# Minibinder edits against a Pacificimonas chaperone domain protein

The target was a ubiquinol-cytochrome c chaperone domain-containing protein from Pacificimonas, possibly a single domain of it: MPFLSRRKPNEIAEAAAALYRDVVEKARRPEWYREGNVPDTVDGRFDMVALMLSLLLLRLETIEGRSSHRLGVLLTERFVDDMDSSLRTIGIGDMAIGKQVGRTLSALGGRLGAYRDAFRQGTGLRRALNRNVYRGEADAETLEWMAERVREEVLRLGQISDQAFLSGEAA

The starting design was a 70-residue minibinder: DAEEALKYFKKNKDKILKRLGLSDDEFEALHDFFRRFIDGFADFDDDDDDDDDEEALKTLLKFLEYILGV

A model of the two together, with the target as the first chain:
Amino acid sequence: MPFLSRRKPNEIAEAAAALYRDVVEKARRPEWYREGNVPDTVDGRFDMVALMLSLLLLRLETIEGRSSHRLGVLLTERFVDDMDSSLRTIGIGDMAIGKQVGRTLSALGGRLGAYRDAFRQGTGLRRALNRNVYRGEADAETLEWMAERVREEVLRLGQISDQAFLSGEAA
Amino acid sequence: DAEEALKYFKKNKDKILKRLGLSDDEFEALHDFFRRFIDGFADFDDDDDDDDDEEALKTLLKFLEYILGV
């Protein structure tokens, strides 16, 4: 059952669907894997979706009100469903799904916390990116390129109105 | 009730670490993640009839159930 807003029951759920599709589309752009040297693996693809979603969730934290919190929960649910759906395809049991949901939420929460700390402190973004996107293996030039692209996305998200996010028009 | 679930989550740290293979730091990040979502709903007026808030909290509690293995 999708979450419902007070004014239009399906508006926040529709916004979450649109924003999540946009997160995935951004995370799949070829330049991450070519110019950004993100490993073109299952892990690298997961890490890029988690990064783009983290930036969106951080933007939503600056929007006051119940609708922003509902949107964040719905986006998190879609992420878990997206990441865990491939496990159901290969026949993973229900008990294993519960553990996988926990791992997926923990992975997102840890990344979100690391990126939040980096932005609040004004330092450590390259270190957070190396750990969470490159698994510790990126060189300095790669990290500078990625950090600049991330700062550009943070700026872009900051230029979009609060209402555009809540309506899904920001997608 | 969401507060009670989160207290239960923290009380059962060792079980959760074993179940999910988490480090202490990862556990604290996960707890903080749920705390922030729950706190975001705790500030809203109890007098409003708001089915959307109830559905969001139910979804969050479902994720906590998955974590706890209940």
């Amino acid at each position: 059952m999708p979450f419902l807003s007070r004014r239009k029951p399906n508006e926040i759920a529709e916004a979450a669907a649109a924003l999540y599709r946009d997160v995935v589309e951004k995370a799949r752009r070829p330049e991450w894997y070519r110019e950004g040297n993100v490993p073109d693996t299952v892990d690298g693809r997961f890490d890029m979706v988690a990064l783009m979603l983290s930036l969106l969730l951080l933007r939503l934290e600056t929007i006051e009100g119940r609708s922003s919190h509902r949107l964040g929960v719905l986006l998190t649910e879609r992420f878990v469903d997206d990441m865990d759906s491939s496990l159901r395809t290969i026949g993973i049991g229900d008990m294993a799904i519960g553990k996988q949901v926990g791992r997926t939420l923990s992975a997102l929460g840890g990344r979100l916390g690391a990126y939040r700390d980096a932005f609040r402190q004004g330092t450590g973004l390259r270190r957070a990116l190396n750990r969470n996107v490159y698994r510790g293996e990126a060189d300095a030039e790669t990290l500078e390129w990625m950090a600049e692209r991330v700062r550009e996305e943070v700026l872009r998200l900051g230029q979009i109105s609060d209402q555009a996010f809540l309506s899904g028009e920001a997608a | 009730d969401a507060e009670e679930a989160l207290k239960y989550f923290k009380k059962n740290k060792d079980k959760i670490l074993k179940r999910l293979g988490l480090s202490d730091d990862e556990f604290e990040a996960l707890h903080d993640f749920f705390r922030r979502f729950i706190d975001g709903f705790a500030d809203f007026d109890d007098d409003d009839d708001d089915d959307d808030d109830e559905e969001a909290l139910k979804t969050l509690l479902k994720f906590l159930e998955y974590i706890l293995g209940v």

The site was mostly helical. One stretch of the target included Arg66, His69, Arg70, Val73 and Glu77, and another included Lys99, Val101, Gly102, Leu105, Ser106 and Leu112. All structures and outcomes here were computed predictions, and none was measured. Each design was built on and compared with the best so far, called the reference.

## Design 1

Per the model, changing phenylalanine 37 to glutamine and aspartate 52 to glutamate probably enhanced recognition of the target. Phe37, in binder helix 2, had rested on the target's Gly72 and Val73, which glutamine only grazed. In helix 3, the longer Glu52 kept the salt bridge to the target's Arg70 and also reached its Pro9. The binder's Phe34 gained contact with the target's Leu105. Neither edit was tested alone, and both were carried forward.

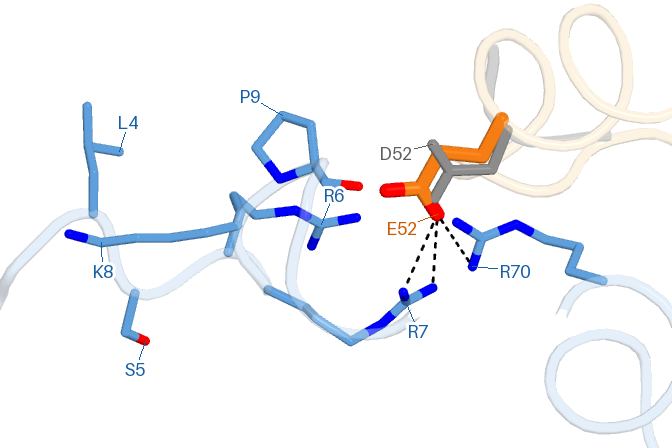
Aspartate 52 to glutamate near the target's Pro9 and Arg70, with the old side chain gray, the new one orange and target residues blue. The close-ups each come from a single predicted structure, whose polar contacts are dashed; some don't hold up in repeat predictions, and the text doesn't count them.

## Design 2

Threonine 59 to valine was a large predicted gain for binding. Both side chains, in binder helix 3, lay against the target's Val73 and Glu77. Valine has nearly the shape of threonine but carries a methyl in place of the hydroxyl, which probably suited the nonpolar Val73 better. The binder's Ala56 also came into contact with the target's Arg70. This design became the reference.

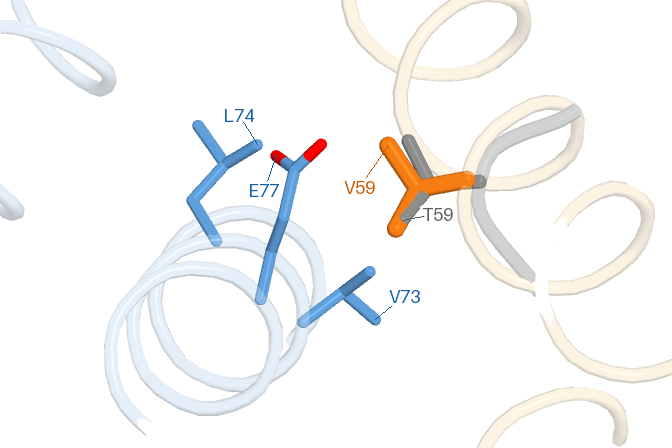
Threonine 59 to valine, with the target's Val73, Leu74 and Glu77.

## Design 3

Glycine 40 to proline was predicted to weaken binding greatly. Gly40, in binder helix 2, had just brushed the target's His69, and the variant could not be placed reliably on the target. Proline lacks the amide hydrogen a helix needs and adds a rigid ring, so it may have distorted the helix or crowded the target. The edit was dropped.

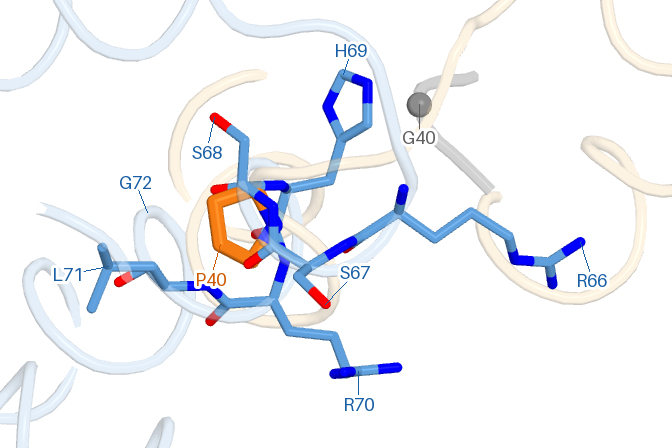
Glycine 40 to proline beside target residues Arg66 to Gly72, with the variant laid onto the earlier pose.

## Design 4

Changing tyrosine 8 to glutamine and leucine 20 to alanine, both in binder helix 1, probably impaired recognition severely, according to the model. Leu20 had leaned on the target's Lys99, whereas the short alanine only skimmed Lys99 and Arg103. Position 8 had no lasting target contact in either form, so any cost there may have come through the binder's own fold. Neither edit was kept.

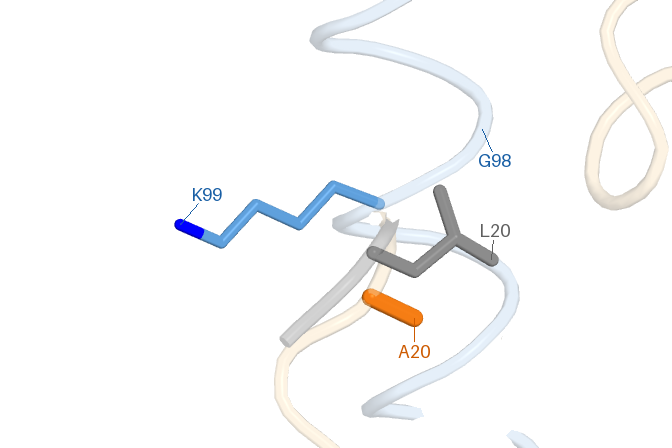
Leucine 20 to alanine, with the target's Gly98 and Lys99.

## Design 5

Leucine 20 to alanine with phenylalanine 63 to tryptophan was a predicted loss for binding. Ala20 again made little contact with the target's Lys99. In binder helix 3, Trp63 kept phenylalanine's contacts with the target's Glu77, Val80, Val101 and Leu105 and added Thr76, while the binder's Phe33 came off the target's Leu108. The loss was smaller than in design 4, but tryptophan's own effect could not be separated out. The reference stayed.

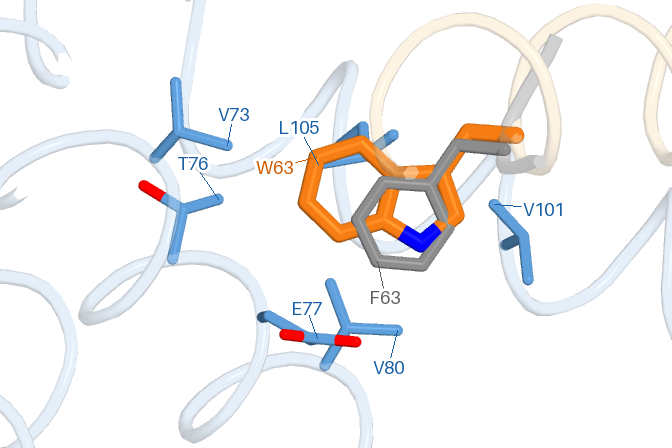
Phenylalanine 63 to tryptophan among the target's Val73, Thr76, Glu77, Val80, Val101 and Leu105.

## Design 6

Glycine 21 to tryptophan with phenylalanine 41 to glutamine sharply weakened modelled binding. Phe41, in binder helix 2, had covered the target's His69, Arg70 and Val73, but glutamine held no stable contact. The binder adopted a different pose, in which loop position 21, once at the fringe of the target's Arg103, lay against its Leu57, Leu60, Glu61, His69 and Gly72. These new contacts apparently did not make up for the original arrangement, and both edits were discarded.

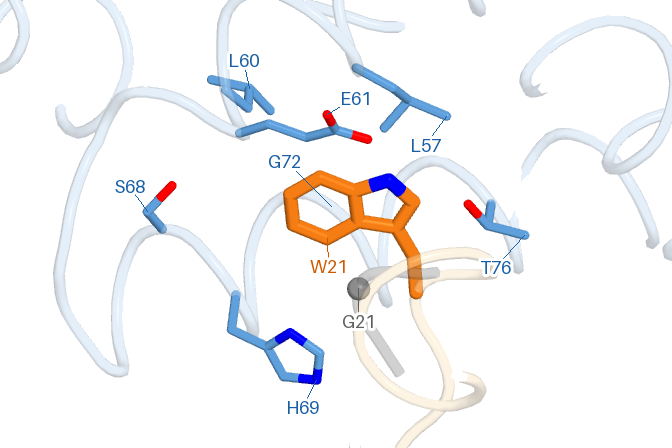
Glycine 21 to tryptophan near the target's Leu57, Leu60, Glu61, His69 and Gly72, with the old binder laid onto the new pose.

## Design 7

Per the model, alanine 29 to serine with phenylalanine 41 to isoleucine probably did great harm to recognition. In binder helix 2, Ser29 remained as marginal as alanine, close to the target's Gly109 and Gly110 and now Ser106. Ile41 only grazed the target's Arg66, His69 and Val73, and the binder's Phe33 lost the target's Leu108. Isoleucine is nonpolar too, so the ring's reach and flat shape may have mattered. Neither edit was retained.

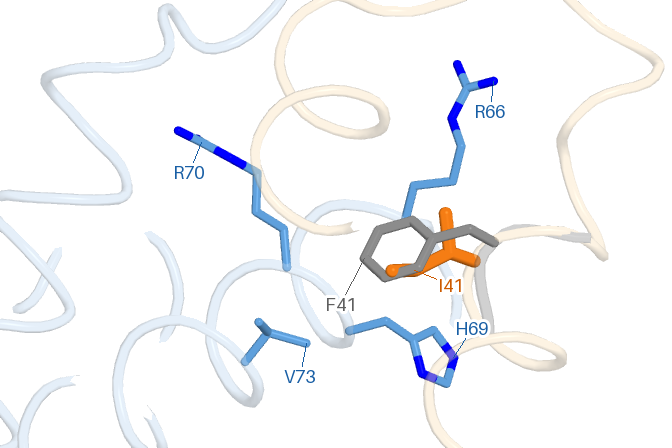
Phenylalanine 41 to isoleucine, with the target's Arg66, His69, Arg70 and Val73.

## Design 8

Glycine 21 to serine was a heavy predicted loss for binding. The light touch on the target's Arg103 became a backbone hydrogen bond, while the binder's Ala56 lost the target's Arg70. These contacts hardly explained so large a drop. The binder's loop may have needed a backbone conformation that glycine adopts most easily, which would also fit design 6. Glycine stayed.

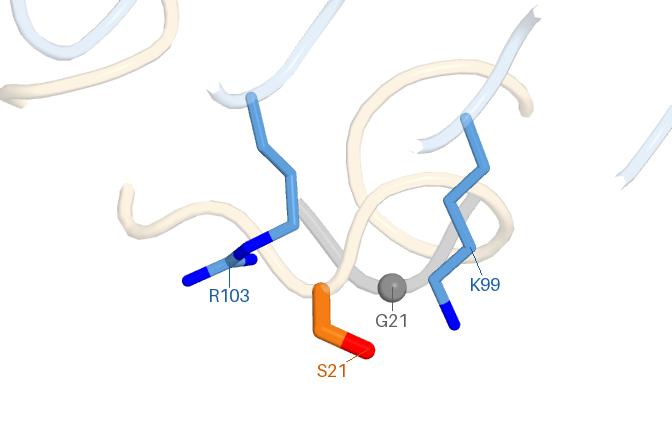
Glycine 21 to serine, with the target's Lys99 and Arg103.

## Design 9

Phenylalanine 41 to methionine with lysine 62 to glutamate was expected to weaken binding substantially. Met41 made a backbone hydrogen bond to the target's Arg66 but gave up the ring's packing on His69, Arg70 and Val73. In binder helix 3, Glu62 broke the salt bridge to the target's Glu77, replacing an opposite charge with a like one. The binder's Phe33 and Ala56 also lost contacts. Either edit could have been responsible, and both were dropped.

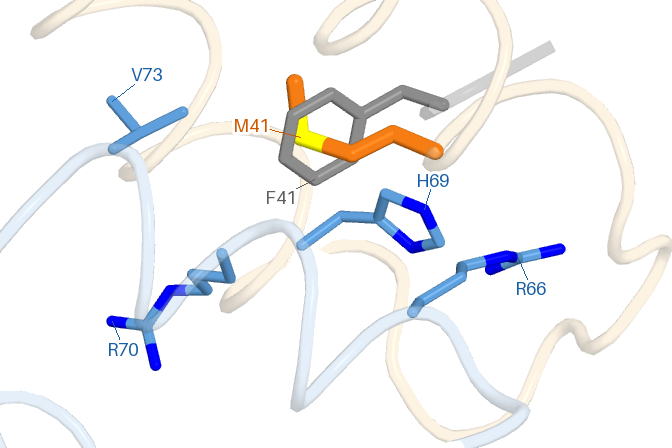
Phenylalanine 41 to methionine, with the target's Arg66, His69, Arg70 and Val73.

## Design 10

In the model, phenylalanine 33 to methionine with glutamate 52 to arginine probably impaired recognition badly. No dependable pose emerged. Phe33, in binder helix 2, had spanned the target's Thr76, Leu105, Leu108, Gly109 and Leu112, a largely nonpolar patch that flexible methionine might fill less well. Arg52 put a positive charge where glutamate had paired with the target's Arg70. The reference was unchanged.

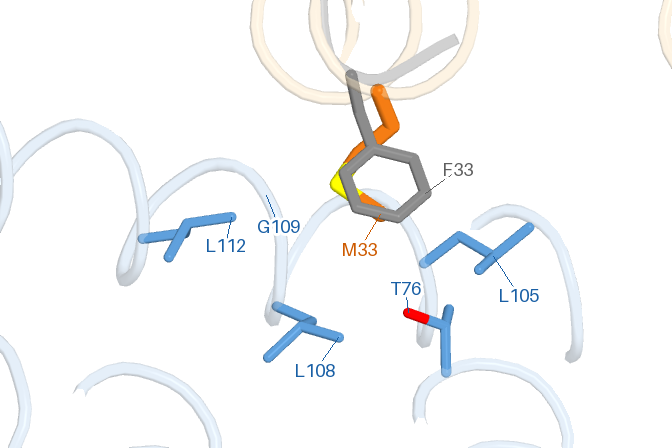
Phenylalanine 33 to methionine, with the target's Thr76, Leu105, Leu108, Gly109 and Leu112.

## Design 11

Leucine 20 to lysine counted as a loss for predicted binding. Where leucine had packed against the target's Lys99, lysine made only glancing contact with Met95, Lys99 and Arg103. A positive charge was probably a poor match for those two basic neighbors. The edit was not kept.

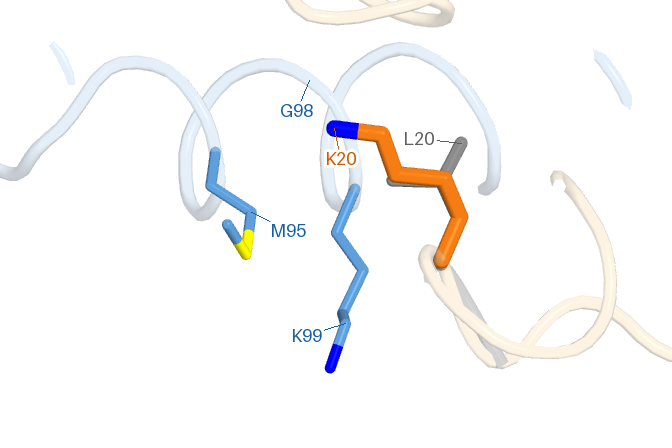
Leucine 20 to lysine, with the target's Met95, Gly98 and Lys99.

## Design 12

Leucine 20 to proline with glutamate 26 to methionine greatly weakened computed binding. The complex was too uncertain to read new contacts from. Proline may have disturbed the end of binder helix 1, where leucine had met the target's Lys99. Glu26, in helix 2, had only brushed the target's Ser106, and its share of the loss was unknown. Both edits were set aside.

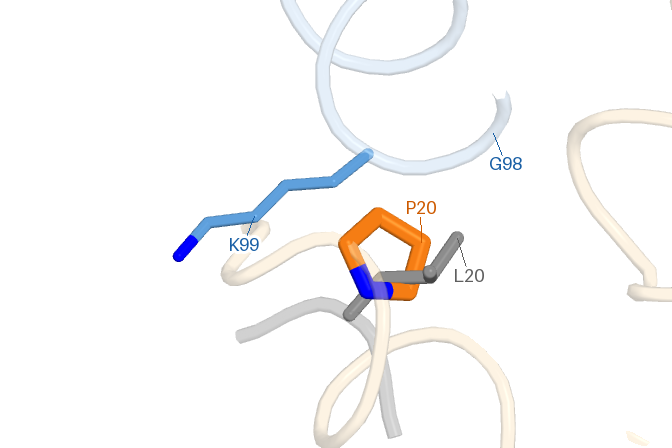
Leucine 20 to proline, with the target's Gly98 and Lys99.

## Design 13

Per the model, leucine 20 to histidine with alanine 56 to valine probably impaired recognition by a wide margin. His20 kept contact with the target's Lys99 and added Gly102. Val56, in binder helix 3, kept the target's Arg70 and Val73 and added Leu74. The contacts did not explain the loss, though valine may have been too bulky for a close approach of helices. Neither edit went forward.

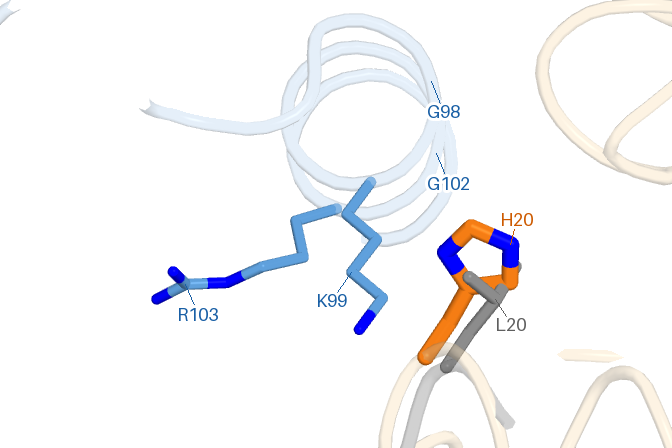
Leucine 20 to histidine near the target's Gly98, Lys99, Gly102 and Arg103, with the old binder laid onto the new pose.

## Design 14

Leucine 20 to valine with phenylalanine 44 to tyrosine was a predicted gain for binding. Position 20 moved from the target's Lys99 to Gly102 and Arg103, with a backbone hydrogen bond to Arg103. Phe44, in a binder loop, had no persistent target contact in the reference. Tyr44 lay on the target's Gly65 and Arg66, hydrogen bonding to the backbone of Gly65 and making a backbone hydrogen bond with Arg66. Its hydroxyl may have helped anchor the loop, but neither edit was isolated. Both entered the new reference.

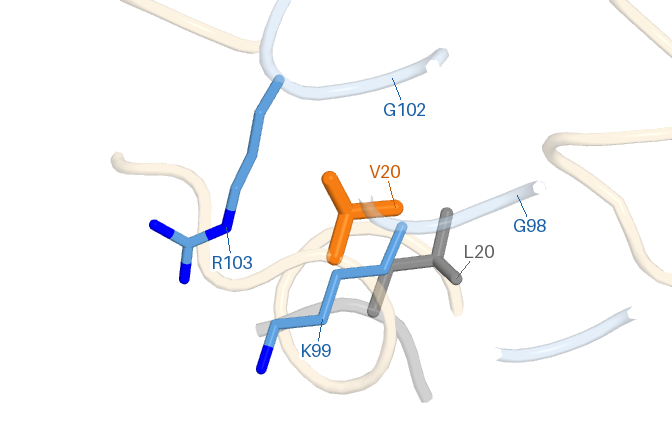
Leucine 20 to valine, with the target's Gly98, Lys99, Gly102 and Arg103.

## Design 15

Leucine 30 to aspartate with phenylalanine 33 to arginine was predicted to weaken binding severely. The binder had no convincing placement. In its helix 2, Leu30 had rested on the target's Leu105 and Ser106, next to Phe33 on the leucine-rich patch. Burying two charges there would probably have cost their hydration with little in return. Both edits were rejected.

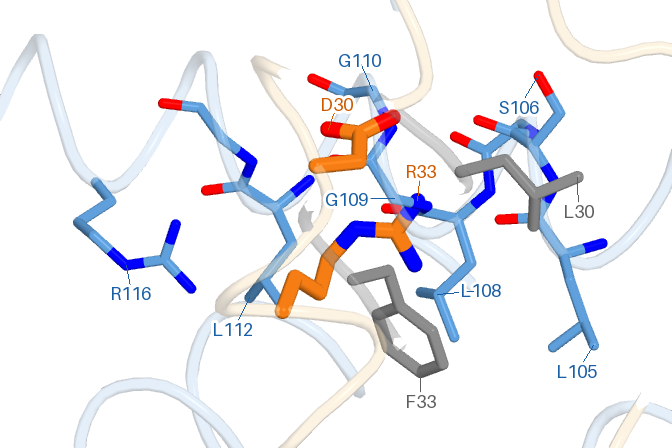
Leucine 30 to aspartate and phenylalanine 33 to arginine near the target's Leu105, Ser106, Leu108 and Leu112, with the variant laid onto the earlier pose.

## Design 16

According to the model, alanine 56 to tryptophan with lysine 62 to histidine probably left recognition far poorer. Again the pose was unresolved. Ala56 had fitted against the target's Arg70 and Val73, where tryptophan probably lacked room, and the shorter, mostly neutral histidine was unlikely to preserve the salt bridge to the target's Glu77. Neither edit was kept.

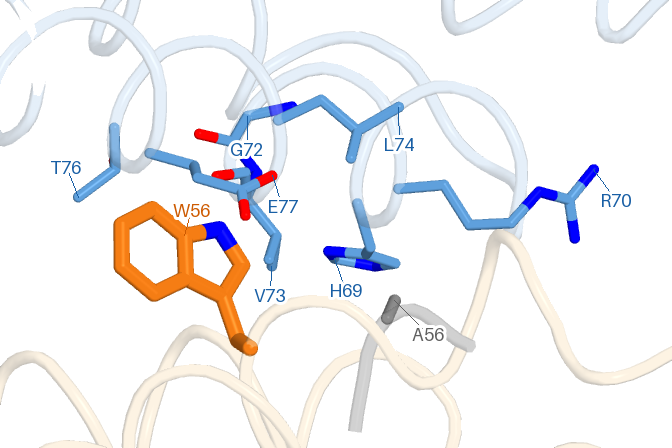
Alanine 56 to tryptophan near the target's Arg70, Val73, Leu74 and Glu77, with the variant laid onto the earlier pose.

## What the target wants from a binder

Design 14 was the best overall, with Val20, Gln37, Tyr44, Glu52 and Val59. Its interface was modelled with confidence, and its predicted binding far exceeded that of the start.

Final sequence: DAEEALKYFKKNKDKILKRVGLSDDEFEALHDFFRRQIDGFADYDDDDDDDEDEEALKVLLKFLEYILGV

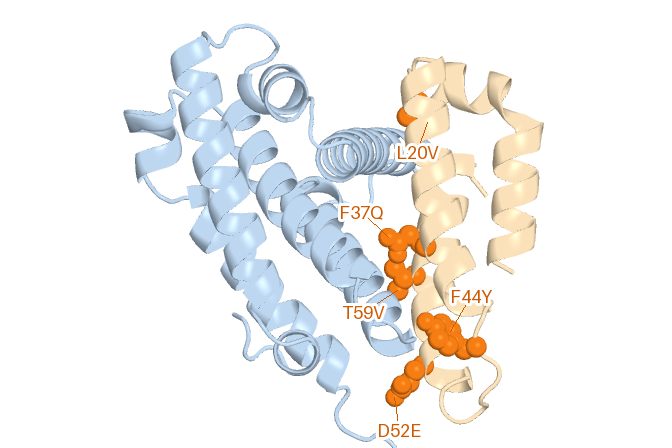
The final complex, with the target pale blue, the binder pale orange and side chains that differ from the start as orange spheres.

The predictions favored a nonpolar center: binder Leu30, Phe33 and Phe63 around the target's Leu105, and binder Phe41, a small Ala56 and Val59 around the target's Val73. Valine at 59 was the only gain traced to a single edit. Around this center they favored complementary charges, with binder Asp49, Glu52 and Asp53 facing the target's Arg66 and Arg70, and binder Lys62 facing its Glu77. Binder Val20 and Tyr44 were favored as a pair, with hydrogen bonds at both edges of the site.

In the binder, the predictions disfavored proline at 40, lysine at 20 and serine in place of Gly21. On the weaker evidence of paired edits, they also argued against replacing Phe33 or Phe41, enlarging Ala56, reversing the charges at 52 or 62, and placing charges on the target's leucine patch.